A tyrosine sat on one helix of the target, diphthamide biosynthesis protein 4 from Malassezia, with a leucine beside it and an arginine about a turn away on either side. An 82-residue minibinder was edited against this protein, with each step compared to the baseline, the best design so far. Every structure and outcome here was computed, and none was measured.

Target sequence: MDAYAILGVAPTASLVEIRAAYLQLARVHHPDKQSGRTTSAEDERIREINHAYETLRDEHTRAVYDQSRADLLRKHATRTLRISEEVDLDAFELVDTPSMHFRYPCRCGQAYLLTPAQLADGIRQVPCTGCSETILVTWTDDDE

Starting binder: SEEEREEAREYVLKKFEEYFKKKGLSEELFERFLKFLEENPKDMNFLVDVVLEEDDEDIEEMLDFRIRGRTSEFLRDIEENN

## Step 1: position 53

The first substitution was E to R at position 53, in the binder's third helix. The starting design had no reliable placement on the target, and so no contacts to read. The variant's predicted affinity stayed level with the baseline, and its placement remained uncertain.

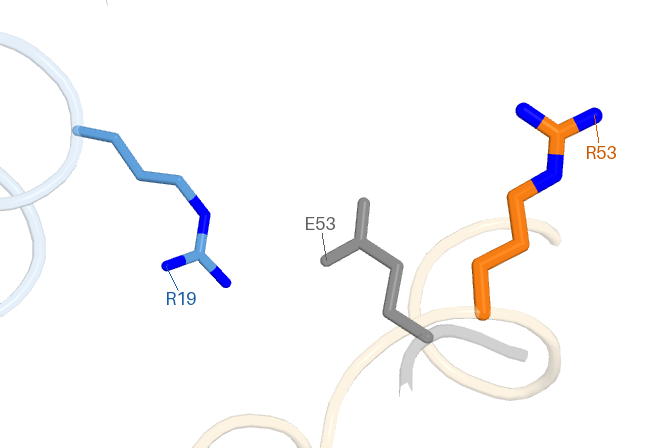
E to R at position 53 near target R19, with the old side chain gray, the new one orange and the target blue. Each close-up shows one of several predicted models, with close polar atoms joined by dashes; a bond that most other predictions lack is treated as absent in the text.

## Step 2: position 64

Next came D to N at position 64, in the fourth helix. With asparagine in place, the modelled binder appeared to match the baseline, still without a settled pose.

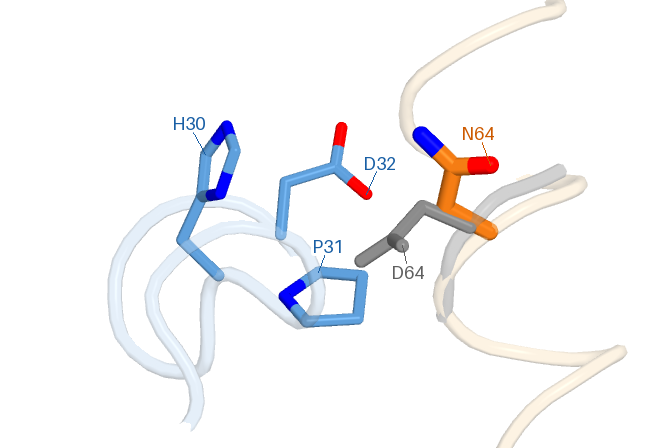
D to N at position 64, with target H30, P31 and D32.

## Step 3: position 22

K to R at position 22 kept a positive charge in the first helix. The computed effect on binding was neutral, and no clear interface emerged.

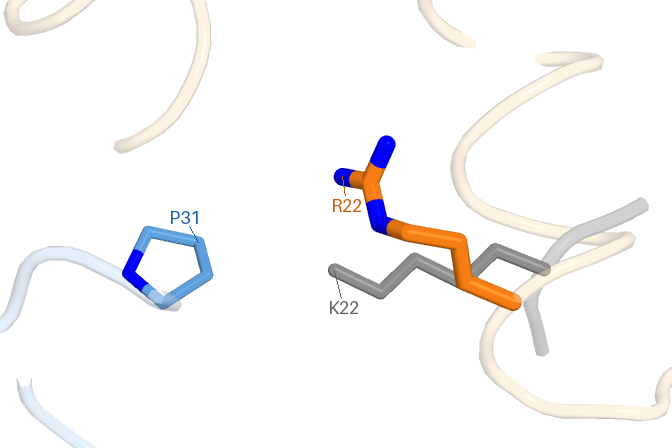
K to R at position 22, with target P31.

## Step 4: position 62

M to E at position 62 swapped a hydrophobic side chain for an acid in the fourth helix. Predicted affinity held level, which said little about methionine, since neither design docked convincingly.

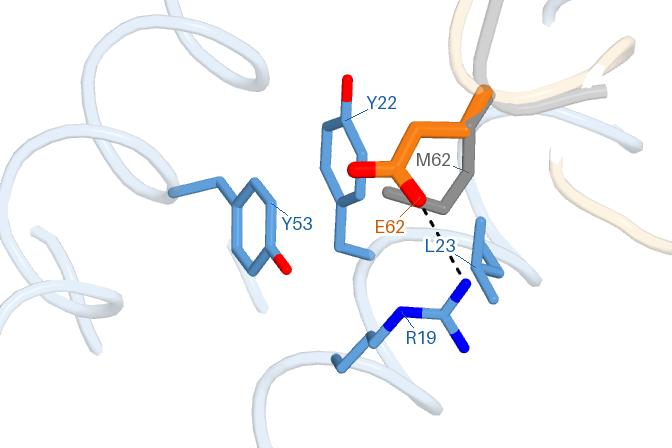
M to E at position 62, with target R19, Y22, L23 and Y53.

## Step 5: positions 21 and 76

This step paired K to R at position 21 with R to Q at position 76. The modelled binder appeared to match the baseline and again lacked a dependable pose, so the starting sequence stayed.

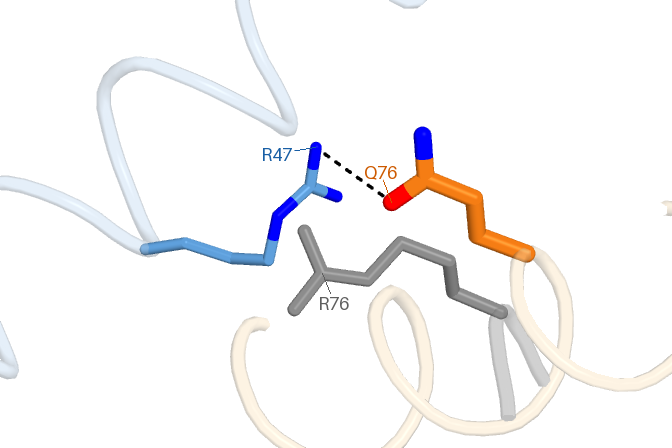
R to Q at position 76, with target R47.

## Step 6: positions 12 and 66

V to I at position 12, in the first helix, came with R to L at position 66, in the fourth. The predicted effect on binding was a large improvement, and both were carried forward.

The binder now had a defined pose, with L66 resting against target Y22 and N50, while I12 made no consistent contact. Leucine plausibly suited the tyrosine ring better than a charged arginine did, though neither substitution was tested alone.

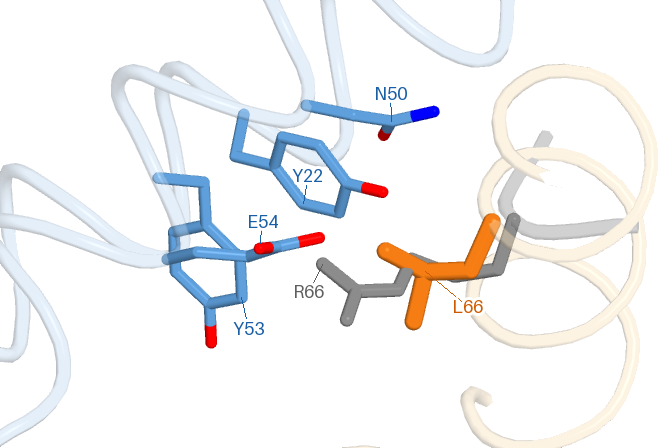
R to L at position 66, with target Y22, N50, Y53 and E54.

## Step 7: position 76

R to W at position 76 replaced a fourth-helix arginine that lay against target R47, despite their like charges. Predicted affinity sank below the baseline. Tryptophan found no lasting contact, suggesting that a long, flexible side chain fitted here better than a rigid ring.

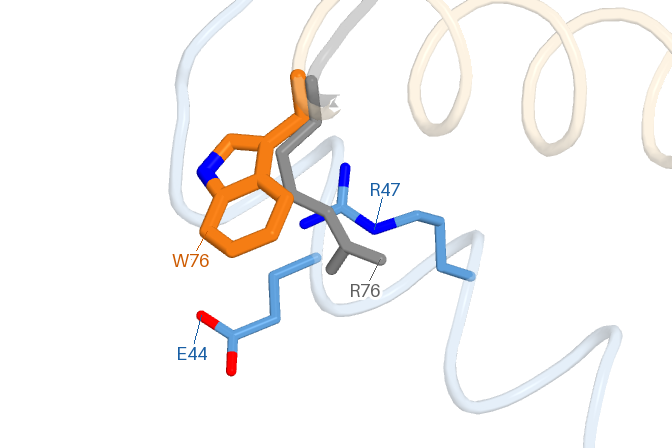
R to W at position 76, with target E44 and R47.

## Step 8: position 50

V to Q at position 50 changed a third-helix valine that grazed target R57. With glutamine in place, the modelled binder appeared to underperform the baseline. Q50 pressed against R57, but binder E54 lost its salt bridge to that arginine, which may have outweighed the added packing.

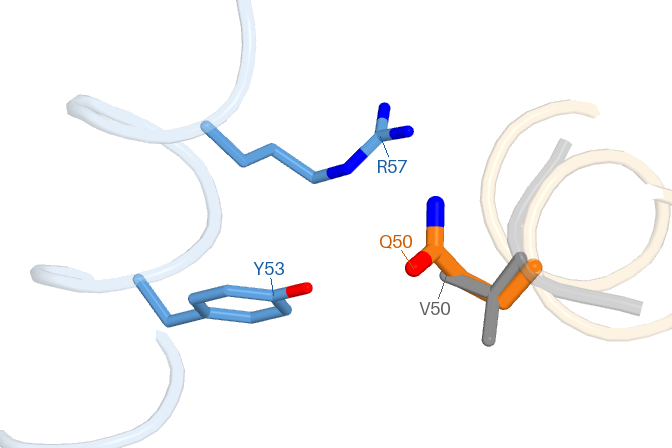
V to Q at position 50, with target Y53 and R57.

## Step 9: position 65

F to L at position 65 altered a fourth-helix residue nestled among target Y22, A26, H29, I46, I49 and N50. The computed effect on binding was an improvement, and leucine was kept.

L65 no longer packed against I49 or N50, but retained the other contacts and a backbone hydrogen bond to N50. Binder D64 also reached target P31. The smaller side chain perhaps let the helix seat more comfortably.

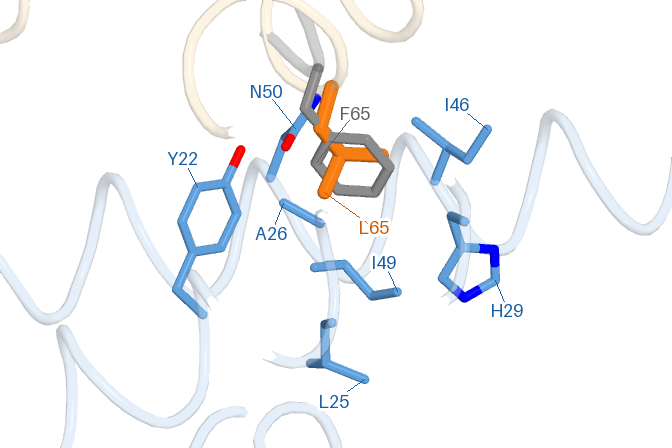
F to L at position 65, with target Y22, A26, H29, I46, I49 and N50.

## Step 10: position 64

D to Q at position 64 replaced the aspartate now touching target P31. Predicted affinity rose above the baseline, and glutamine was carried forward.

Q64 hydrogen-bonded to the backbone of target A26 and leaned on H30, while binder E61 loosened from target R27. Either the new contacts or the removal of a negative charge could have helped.

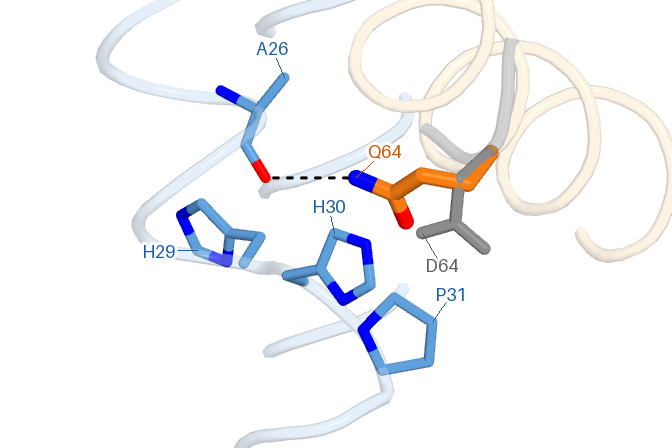
D to Q at position 64, with target A26, H29, H30 and P31.

## Step 11: position 23

K to E at position 23 reversed a first-helix charge that brushed target T38. The modelled binder appeared to match the baseline, so lysine stayed. Glutamate made no regular contact, implying that the light touch had mattered little.

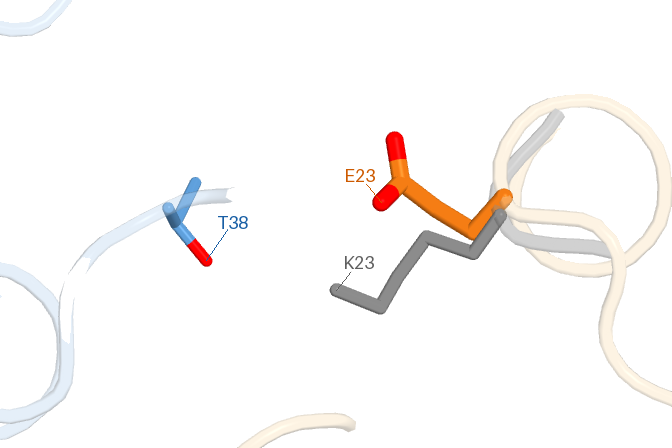
K to E at position 23, with target T38.

## Step 12: positions 50, 55 and 61

This step combined V to I at position 50, D to P at position 55 and E to I at position 61. V50 had grazed target R57, loop residue D55 had no stable partner, and E61 had skimmed target L23, A26, R27 and H30. The predicted effect on binding was an improvement, and all three entered the baseline.

I50 settled against target R57 and I61 against A26 and R27. P55 just reached target R19, while binder E54 lost its packing there. The isoleucines may have covered the nonpolar stems of the arginines, but no single substitution could be credited.

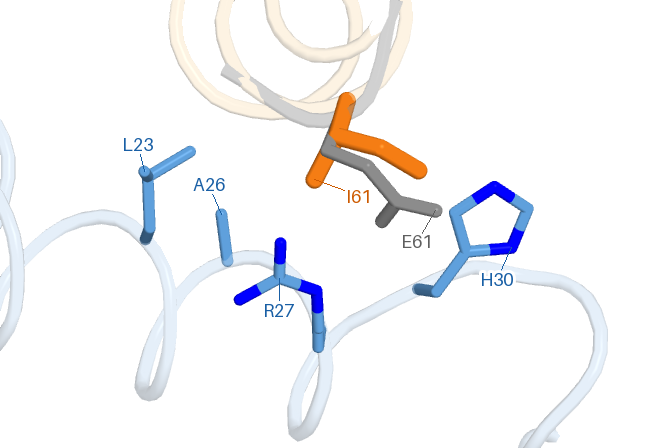
E to I at position 61, with target L23, A26, R27 and H30.

## Step 13: positions 7, 64 and 76

E to R at position 7 joined Q to S at position 64 and R to K at position 76. E7 had no consistent contact, Q64 held target A26 and H30, and R76 lay against target R47. Predicted affinity stayed level, and none was kept.

R7 remained off the interface, S64 only grazed target P31, and K76 stayed near R47 without packing. Binder I61 gained contact with target H30, possibly offsetting the losses.

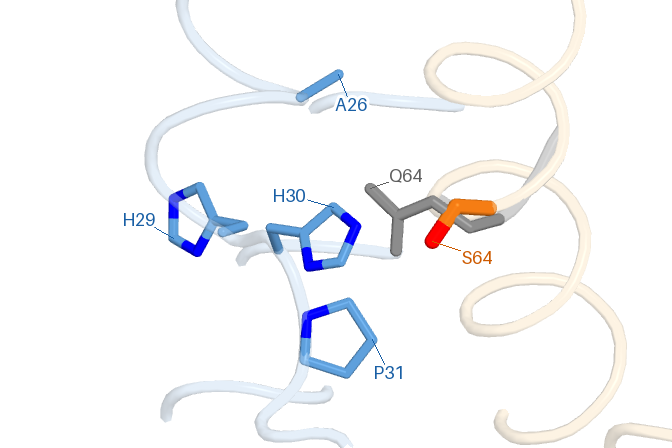
Q to S at position 64, with target A26, H29, H30 and P31.

## Step 14: position 64

Q to S at position 64, alone this time, removed the side chain bonded to target A26. The modelled binder appeared to match the baseline, which kept glutamine.

Serine lightly touched target H30 and P31, and binder I61 again met H30. Since the hydrogen bond seemed dispensable, the gain in step 10 may have owed more to losing aspartate.

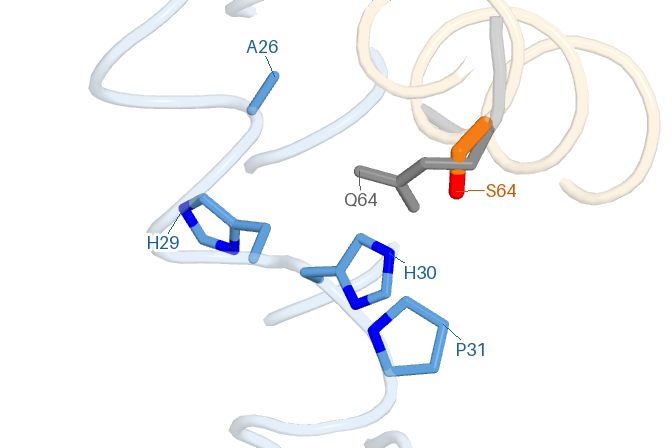
Q to S at position 64, beside target A26, H29, H30 and P31.

## Step 15: positions 23 and 76

K to E at position 23 and R to K at position 76 changed residues touching target T38 and R47, respectively. The computed effect on binding was neutral, and neither was retained.

E23 had no lasting partner, K76 stayed close to R47, and binder E73 now packed against that arginine. Lysine seemed an acceptable stand-in where tryptophan had not been.

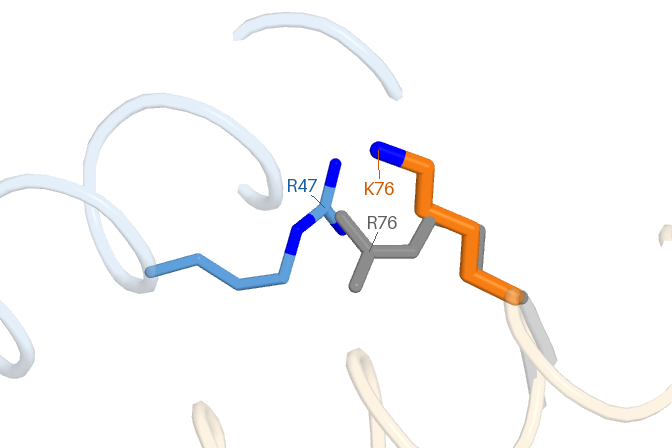
R to K at position 76, with target R47.

## Step 16: position 2

E to R at position 2 reversed a first-helix charge with no regular target contact. Predicted affinity held level, leaving the baseline unchanged. Arginine also stayed clear of the target, the likely reason.

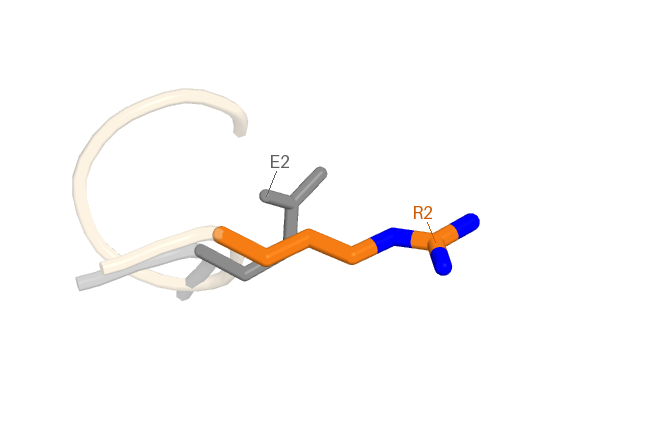
E to R at position 2, with no target residue close enough to draw.

## Step 17: positions 46, 54 and 58

The substitutions were F to R at position 46, E to D at position 54 and D to Y at position 58. Binder F46 had covered target Y53, E54 and R57. The binder's own E54 formed salt bridges with target R19 and R57, while D58 paired with R19 and R27 and touched L23.

The modelled binder appeared to fall far short of the baseline, and it could no longer be placed reliably. Losing an aromatic contact, shortening one acid and removing another were all plausible causes that this step could not separate.

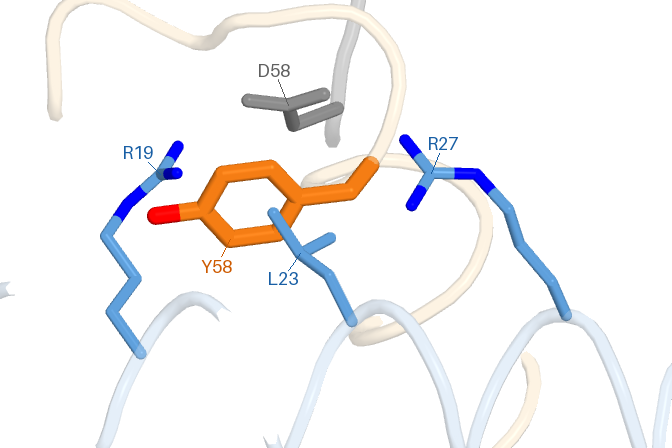
D to Y at position 58, laid onto the earlier design's pose, with target R19, L23 and R27.

## Step 18: positions 58 and 65

D to N at position 58 accompanied L to F at position 65. D58 had paired with target R19 and R27, and L65 sat among target Y22, A26, H29 and I46. The predicted effect on binding was a large reduction.

N58 still touched target L23 but lost both salt bridges, and F65 regained its earlier contacts. Elsewhere, binder Q64 and L66 slipped off target H30 and Y22, while binder E54 and R68 gained packing on target R19 and I46. The missing charge probably hurt, but phenylalanine had already fared worse than leucine, so both may have contributed.

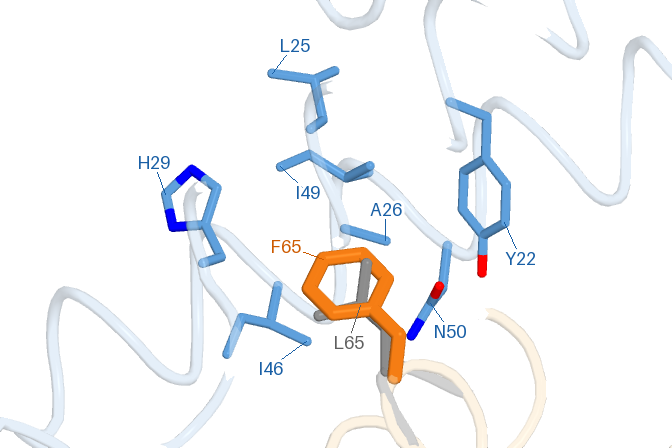
L to F at position 65, with target Y22, A26, H29, I46, I49 and N50.

## Step 19: position 56

D to E at position 56 lengthened a fourth-helix acid that had no stable target partner. Predicted affinity stayed level, and aspartate remained. Binder P55 drew closer to target R19, but E56 itself stayed unengaged, which likely explained the tie.

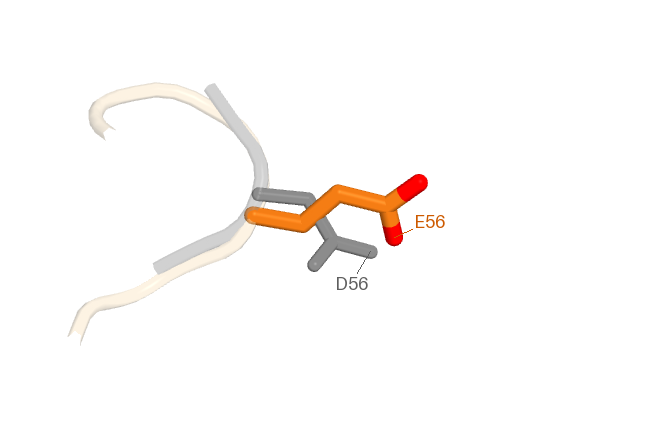
D to E at position 56, with no target residue close enough to draw.

## The resulting design

The best design came from step 12 and was predicted to bind far better than the start, with a confidently modelled interface. It carried the new residues I12, I50, P55, I61, Q64, L65 and L66.

Final binder: SEEEREEAREYILKKFEEYFKKKGLSEELFERFLKFLEENPKDMNFLVDIVLEEPDEDIEIMLQLLIRGRTSEFLRDIEENN

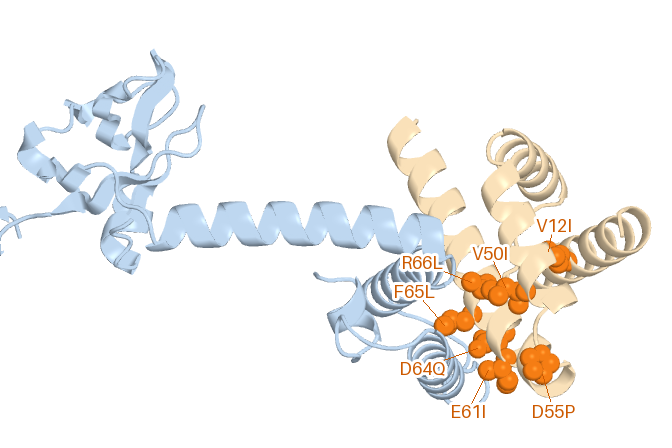
The final complex, with the target pale blue, the binder pale orange and side chains that differ from the start as orange spheres.

## What this target wanted

The predictions favored a hydrophobic face on the binder's fourth helix, with I61, M62, L65 and L66 covering the patch around target Y22, L23 and A26. Leucine was preferred to phenylalanine at 65. From the third helix, F46 and I50 extended the packing to target R57.

Around that core, the favored design matched the target's charges. Binder acids E53, E54 and D58 collectively engaged target R19, R27 and R57, while binder R68 and R70, never varied, paired with target E42 and E54. Position 64 suited an uncharged polar residue, glutamine or serine, and position 76 accepted arginine or lysine.

The predictions argued against glutamine at 50 and tryptophan at 76. Their strongest warning concerned D58 and the contacts changed alongside it: both of the largest losses removed that acid, although neither did so in isolation.